User: The target is 8-oxo-dGTP diphosphatase from Verrucomicrobiales.

Target sequence: MINVVCAVIQDDDGRVMACQRSEHQSHAGKWEFPGGKVETGEDPRDALRREIREELGCEIEVGDRLPEVKHDYGDVAICLIPFVCRLGEGAEPVPHEHAAVRWLEEGDFPSLDWAEADIPIWRHWIGGQ

Starting nanobody, numbered sequentially along the chain: QVQLVESGGGLVQAGGSLRLSCAASGFTFSKYITRWYRQAPGKEREWVAAIVRIRGRTYYADSVKGRFTISRDNAKNTVYLQMNSLKPEDTAVYYCNVRVKRNRYESIDYWGQGTQVTVSA

Computed backbone of the complex, before any changes:
């Protein structure tokens, strides 16, 4: 079981950031919450800050943990651990790894082609159901 | 065939400086995030610094901020770690790492063989 953290980054208007996988990643073109693997001995919130610095070039404030999603890809199983986040003051995210970044309103979530593991996360976010 | 070769390690007195180099063959550093890690005897390998692909922004572990500088020379396909104000606790084998991410949980890590840095009191 691999622990993976991801960021549900909310702006002041309640919109949430989604990132599109690049052509060089598996399942290219699918949308996800940005994040990455927690390294040995690393605190999950520190791992998330590190991953966002690398992927988006900015600081985040990491808040509450959301319910985790366990997902089995067959040859590997992950525990995807989401955190509510906000951009740090003056942050200007730039997609260093992703093909695109988009700020979503509640009605936008179902319109994107999401990575399977991320679907329970945004469903929980928008309605709790 | 991807190869990473670290160099520039050695013995130095506390307060001194060293510049580590990581030369690459089989890939281009400017297309990947490059990291320095270190491992002291009896401890787990720890992250030290990173330089990202686009615009070359740099990030540091708190223990080395203000003392270490990571940089990249695209013409020489080489990444550097300038280490200033060295302390005995900086003693470790230093490793260059490139991680090629396929997704958030799957990556291929390329590691060099490491270069020893020893800081005497």
């Amino acid at each position: 079981m691999i622990n993976v953290v991801c960021a549900v980054i909310q702006d002041d208007d309640g919109r949430v950031m989604a990132c599109q996988r690049s052509e060089h990643q598996s399942h290219a073109g699918k949308w996800e919450f940005p994040g990455g693997k927690v390294e040995t001995g690393e605190d999950p919130r520190d791992a998330l800050r590190r991953e966002i610095r690398e992927e988006l070039g900015c600081e985040i404030e990491v808040g509450d943990r959301l319910p985790e999603v366990k997902h089995d890809y067959g040859d590997v199983a992950i525990c995807l651990i989401p955190f509510v986040c906000r951009l740090g003051e003056g942050a200007e995210p730039v997609p260093h790894e992703h093909a695109a970044v988009r700020w979503l309103e509640e009605g936008d979530f179902p319109s994107l082609d999401w990575a399977e593991a991320d679907i329970p996360i945004w469903r929980h976010w928008i309605g709790g159901q | 065939q991807v190869q990473l070769v670290e160099s520039g390690g050695g013995l130095v007195q506390a307060g001194g400086s060293l510049r580590l180099s990581c030369a690459a063959s089989g890939f281009t550093f400017s297309k990947y995030i490059t990291r320095w890690y270190r491992q002291a005897p009896g401890k787990e390998r720890e992250w030290v610094a990173a330089i990202v692909r686009i615009r070359g922004r740099t990030y540091y572990a708190d223990s080395v901020k203000g003392r270490f500088t990571i940089s990249r020379d695209n013409a020489k396909n080489t990444v550097y770690l300038q280490m200033n104000s060295l302390k005995p606790e900086d003693t470790a084998v230093y490793y260059c790492n490139v991680r090629v991410k396929r997704n958030r949980y799957e990556s291929i890590d390329y590691w060099g063989q490491g270069t020893q840095v020893t800081v005497s009191a």

Expert: Every structure here, and every gain, loss or tie in binding, is a computational estimate rather than a measurement.

User: Is the I33→G + I54→V + R99→S mutant a stronger binder than the starting template?

Expert: No, it is predicted to be weaker. The mutations shorten side chains in CDR1, CDR2 and CDR3, respectively. Neither design is reliably placed on the target, so contacts cannot explain the loss.

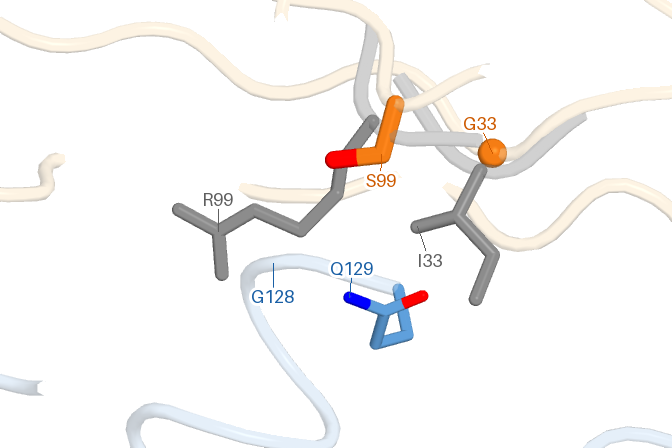
R99→S and I33→G near target G128 and Q129, with the old binder laid onto the new pose (old side chains gray, new ones orange, target residues blue). Throughout, dashed lines are the polar contacts of just the one model drawn; some don't hold up in repeat predictions, and the text doesn't count them.

User: Is A50→R + Y105→V a gain or a loss for binding?

Expert: A predicted loss. CDR2 acquires a long, positive side chain and CDR3 gives up an aromatic ring. The binding position remains uncertain, and either mutation could be responsible.

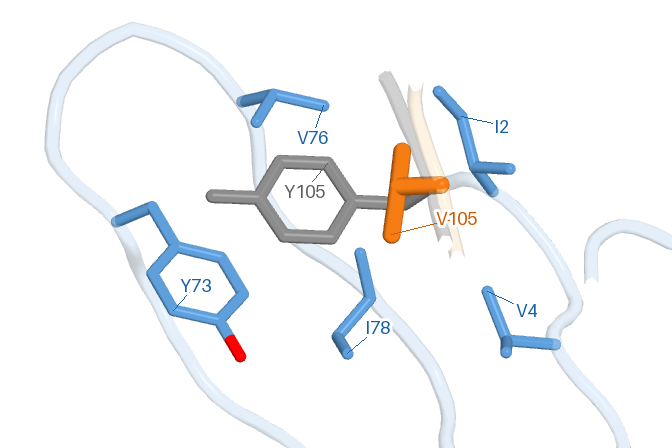
Y105→V with target I2, V4, Y73, V76 and I78.

User: Does K101→E favour binding or disfavour it?

Expert: It disfavours it in the model. This lone CDR3 charge reversal could be unwelcome near acidic target residues, but without a trustworthy pose that is only an inference.

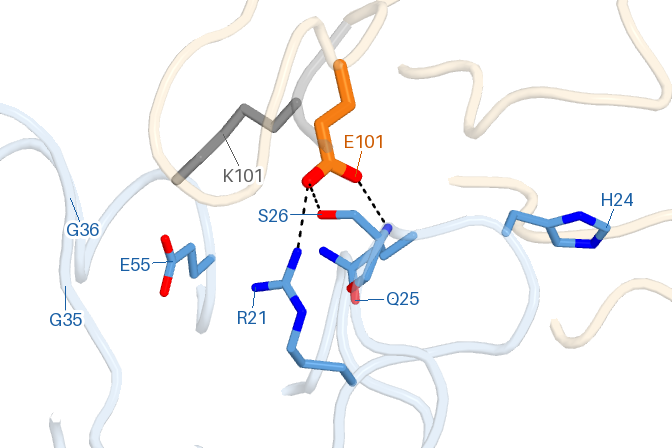
K101→E with target R21, S26, G35, G36 and E55.

User: Does I54→T + K101→N + R104→Y bind more strongly than the template?

Expert: No, more weakly, by prediction. CDR2 becomes more polar and CDR3 loses two positive charges. There are still no dependable contacts to compare.

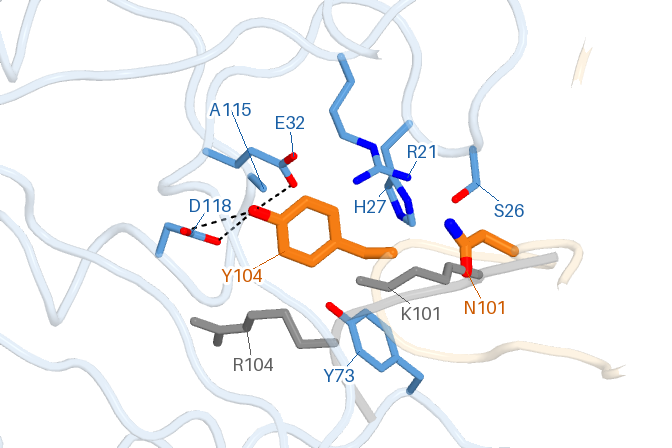
R104→Y and K101→N near target R21, S26, E32, Y73 and D118, with the old binder laid onto the new pose.

User: Would you call R55→W + Y105→L a gain or a loss?

Expert: A computed loss. Tryptophan replaces a charge in CDR2, and leucine replaces a ring in CDR3. These hydrophobic residues do not settle the nanobody on a site, and the cause of the drop is unclear.

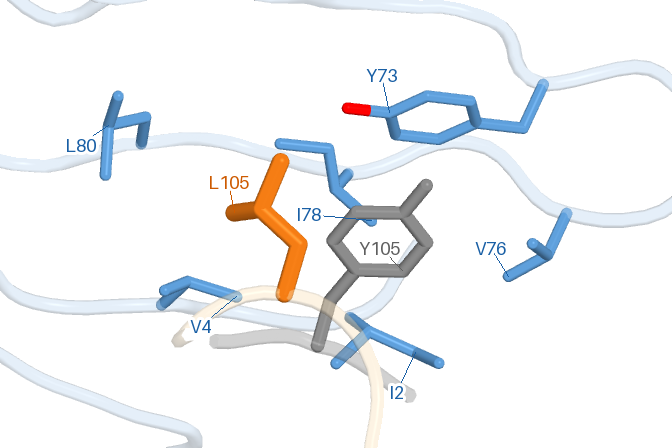
Y105→L with target I2, V4, Y73, V76, I78 and L80.

User: Does I33→L + V52→F + N103→I help binding or hurt it?

Expert: It is expected to hurt. CDR1 swaps one leucine isomer for another, CDR2 gains a ring and CDR3 loses a polar amide. The placement is again too doubtful to show why.

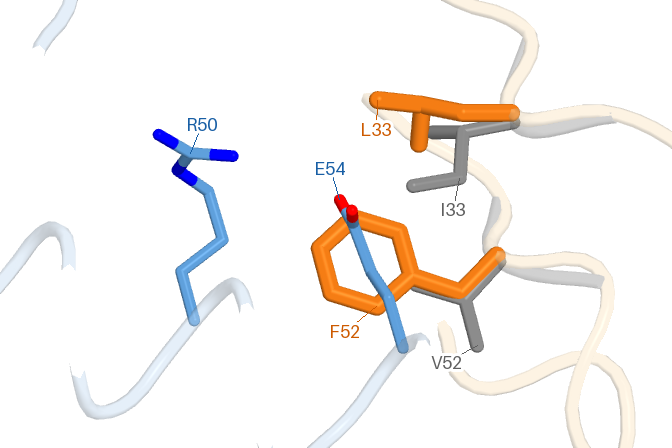
V52→F and I33→L near target R50 and E54, with the old binder laid onto the new pose.

User: Is the I33→L + R102→D + R104→L mutant stronger than the template?

Expert: No, the prediction is weaker. Alongside the conservative CDR1 swap, CDR3 has one positive charge reversed and another removed. Every mutant so far that strips positive charge from CDR3 fares worse, though no reliable contacts account for it. The starting design remains the template.

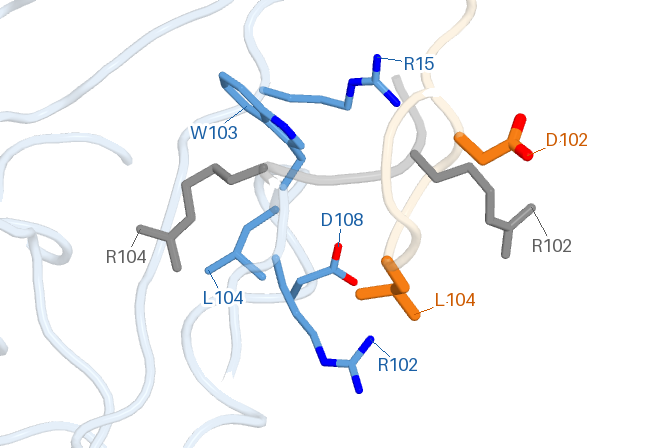
R104→L and R102→D near target R15, R102, W103, L104 and D108, with the old binder laid onto the new pose.

User: Is R57→P a gain or a loss?

Expert: A predicted gain, and it becomes the template. The nanobody now has a credible pose, with CDR3 reaching target S26, E32 and Y73. The proline in CDR2 makes no lasting contact itself, so the benefit may come from removing a long, positive side chain.

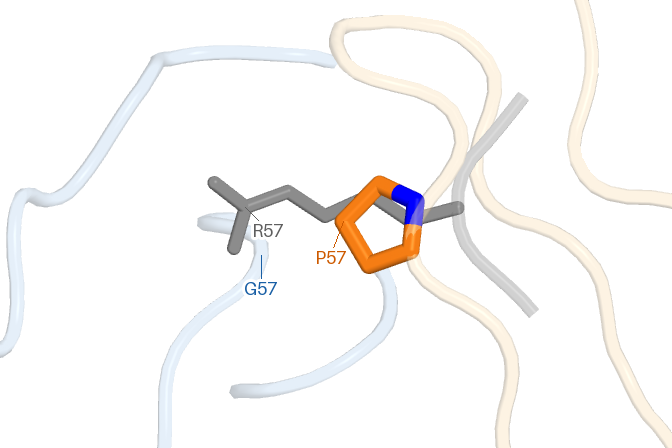
R57→P with target G57.

User: Does Y59→H + N103→V + R104→W favour binding or disfavour it?

Expert: It strongly disfavours it in the model, and the pose becomes unreliable. In the template, CDR2's Y59 rests against target R53, and CDR3's N103 hydrogen-bonds to target S26. Binder R104 forms salt bridges with target E32 and D118, hydrogen-bonds to the backbone of F33, and lies against V4, G35, G36 and L80.

Tryptophan has bulk but cannot make those salt bridges. That looks like the likeliest cause, although the three mutations are not separated.

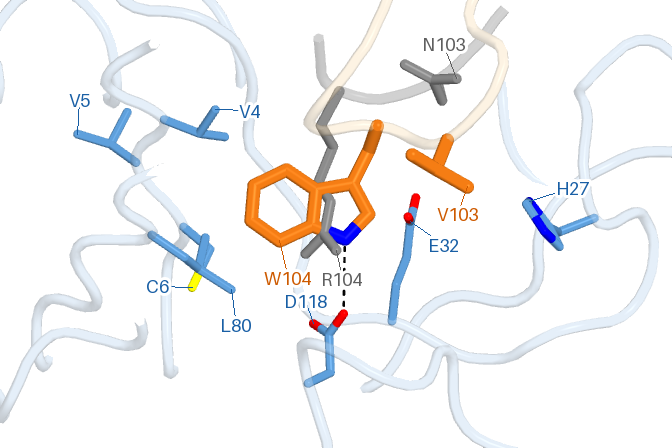
R104→W and N103→V with target V4, C6, H27, E32, L80 and D118.

User: Is the Y105→F mutant a stronger binder than the template?

Expert: No, it is computed to be weaker. Binder Y105 sits against target Y73, V76 and I78, and with phenylalanine the model no longer places the nanobody with confidence. Only a hydroxyl is removed, and it has no evident hydrogen bond to the target, so the contacts leave this result unexplained.

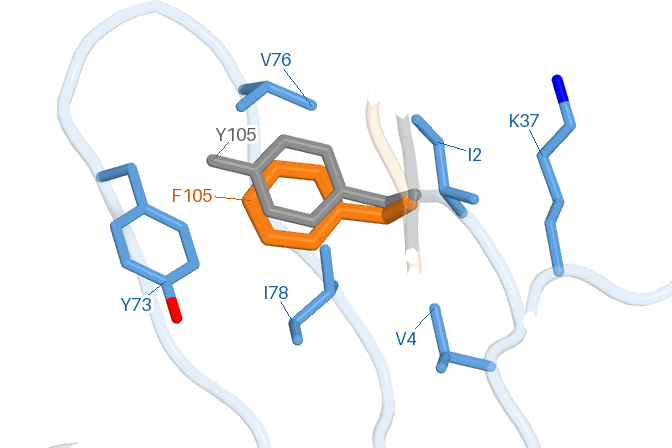
Y105→F with target I2, V4, K37, Y73, V76 and I78.

User: Is I33→V + R102→K a gain or a loss?

Expert: A modelled gain, so both mutations enter the template. In CDR1, V33 leans on target E54 just as isoleucine does. In CDR3, K102 keeps the main-chain hydrogen bond with target S26, which needs no particular side chain. Both swaps preserve the chemistry in a smaller residue, but the unchanged contacts reveal neither why this helps nor which one matters.

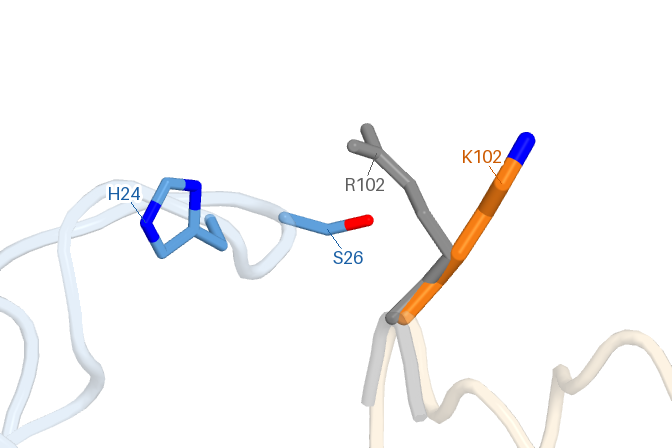
R102→K with target H24 and S26.

User: Does R35→Y favour binding or disfavour it?

Expert: It is predicted to disfavour it. CDR1's R35 forms a salt bridge with E54 on a target helix, whereas tyrosine hydrogen-bonds to that glutamate and lies against it. Binder V52 also loses touch with target E54, and binder Y59 with target G57. In this pose, a neutral hydrogen bond apparently does not repay the lost charge pair and neighbouring packing. The template keeps R35.

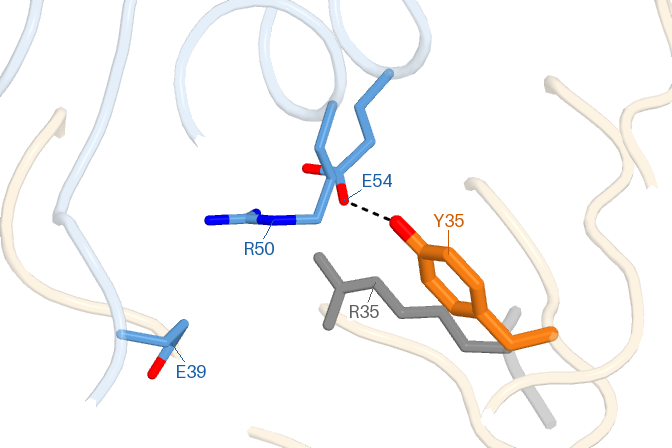
R35→Y with target E39, R50 and E54.

User: Is the R35→Y + Y59→T + Y105→F mutant stronger than the template?

Expert: Yes, stronger by prediction, and all three are carried forward. The pose shifts. Binder Y35 gives up the salt bridge with target E54, instead hydrogen-bonding to its backbone and to E97 while resting on H96. Binder T59 leaves the tyrosine's contacts around target R53, G57 and C58 to pack against V94 and H96, with a hydrogen bond to H96. Binder F105 keeps target Y73, V76 and I78 and adds I2 and V4, hydrophobic strand residues that suit a plain ring.

Elsewhere, binder V33 moves from target E54 to H96, and framework Y37 takes up E54. Binder V52 loses E54, and binder R99 loses a salt bridge with target E39.

R35→Y and Y105→F are each predicted losses alone, so context matters. The smaller threonine may allow a seating that suits them both, but Y59→T is not tested by itself.

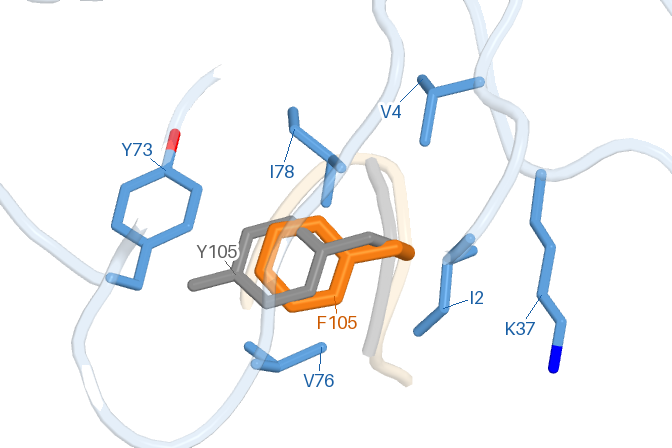
Y105→F with target I2, V4, K37, Y73, V76 and I78.

User: Is F29→L + K31→D + P57→Q a gain or a loss?

Expert: A computed gain, and this mutant is the new template. In CDR1, position 29 has no persistent target contact either way, and position 31 only grazes target H24 whether positive or negative. In CDR2, Q57 lies against target V94 as the proline does. Binder Y35 even loses its hydrogen bond to target E97, so the contacts do not explain the improvement. Proline itself is evidently not required at 57.

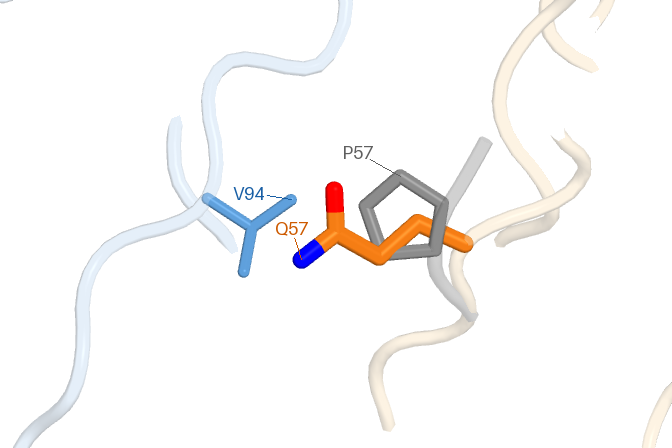
P57→Q with target V94.

User: Does R53→P + N103→A + F105→S favour binding or disfavour it?

Expert: It heavily disfavours it in the model, leaving no dependable pose. In the template, CDR2's R53 rests on target H24, N103 brushes target S26, and F105 covers the patch of target I2, V4, Y73, V76 and I78. Small, polar serine is a poor substitute on that hydrophobic surface, and proline may distort CDR2. Their shares of the damage are unknown.

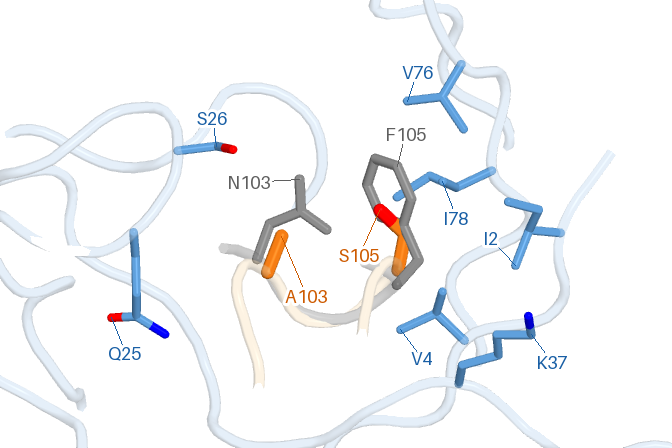
F105→S and N103→A with target I2, V4, S26, V76 and I78.

User: Is the V33→Y mutant a stronger binder than the template?

Expert: No, it is predicted to be far weaker. Binder V33 touches target H96, and tyrosine reaches both H96 and E97. Neighbouring binder Y35 regains its hydrogen bond to target E97 but loses the one to the backbone of E54. The larger ring probably crowds the target loop and displaces Y35, so touching more of the target brings no benefit.

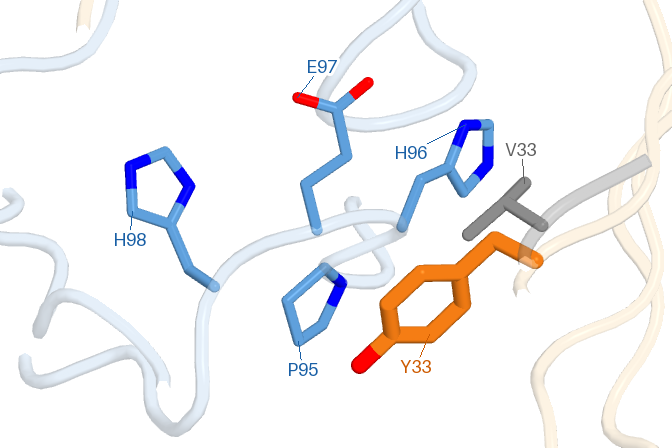
V33→Y with target P95, H96, E97 and H98.

User: Is V52→S + K102→R + N103→K a gain or a loss?

Expert: A large predicted loss, so the template stands. In CDR2, S52 replaces valine's packing against target H96 with a hydrogen bond. In CDR3, R102 keeps the main-chain bond with target S26 and adds a backbone hydrogen bond to target R21, while K103 presses on S26 more fully than asparagine. Binder Y37 no longer packs against target E54.

The lost packing may outweigh the new bonds, or extra positive charge near target R21 may be costly. No single mutation can be blamed.

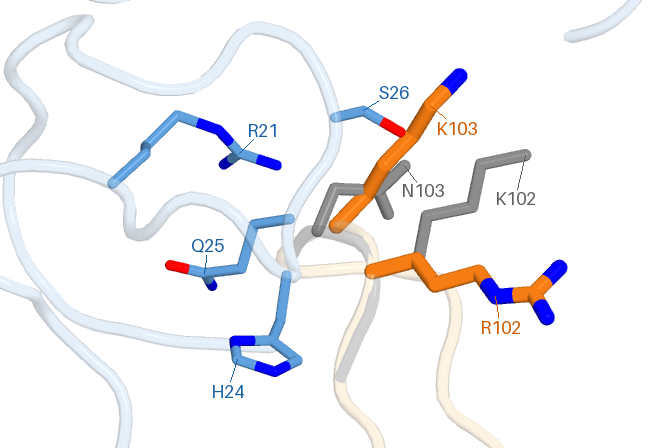
K102→R and N103→K with target R21, H24, Q25 and S26.

User: Which design is best overall?

Expert: The template carrying F29→L + K31→D + I33→V + R35→Y + R57→Q + Y59→T + R102→K + Y105→F. It is predicted to bind far better than the start, with a confidently modelled interface.

Its sequence: QVQLVESGGGLVQAGGSLRLSCAASGFTLSDYVTYWYRQAPGKEREWVAAIVRIRGQTTYADSVKGRFTISRDNAKNTVYLQMNSLKPEDTAVYYCNVRVKKNRFESIDYWGQGTQVTVSA

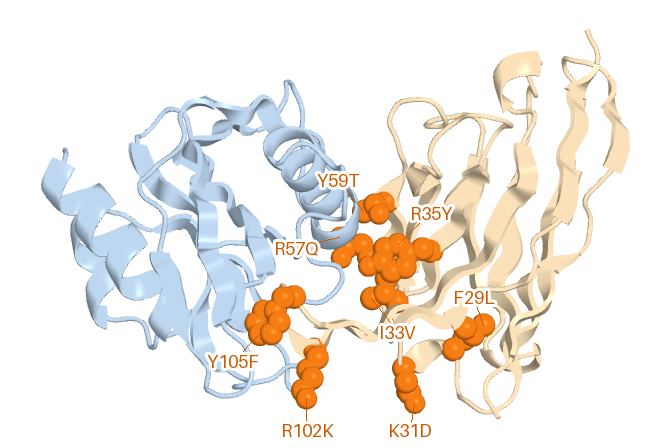
The whole final complex, with the target pale blue, the binder pale orange and side chains that differ from the start as orange spheres.

User: What does this target want from a binder?

Expert: The predictions favour positive CDR3 side chains facing its acidic residues. Binder R104 pairs with target E32 and D118 despite the like charge of nearby R21, K101 pairs with E51 and E55, and R99 with E54. Beside them, an aromatic ring at 105, phenylalanine in the final pose, covers the target's hydrophobic patch, while the backbone at 102 bonds to target S26.

Around target H96, they favour compact binder residues: V33, A50, V52 and hydrogen-bonding T59, flanked by Y35 and framework W47. Binder Y35 and Y37 also hydrogen-bond to target E54.

They argue against a bulky ring at 33, acid at 101 and arginine at 57. Mutants that remove R104, take the ring from 105 or make 52 polar also fare worse, though always alongside other mutations. Finally, Y35, T59 and F105 are favoured as a set, so a mutation that loses alone may still be worth trying with new neighbours.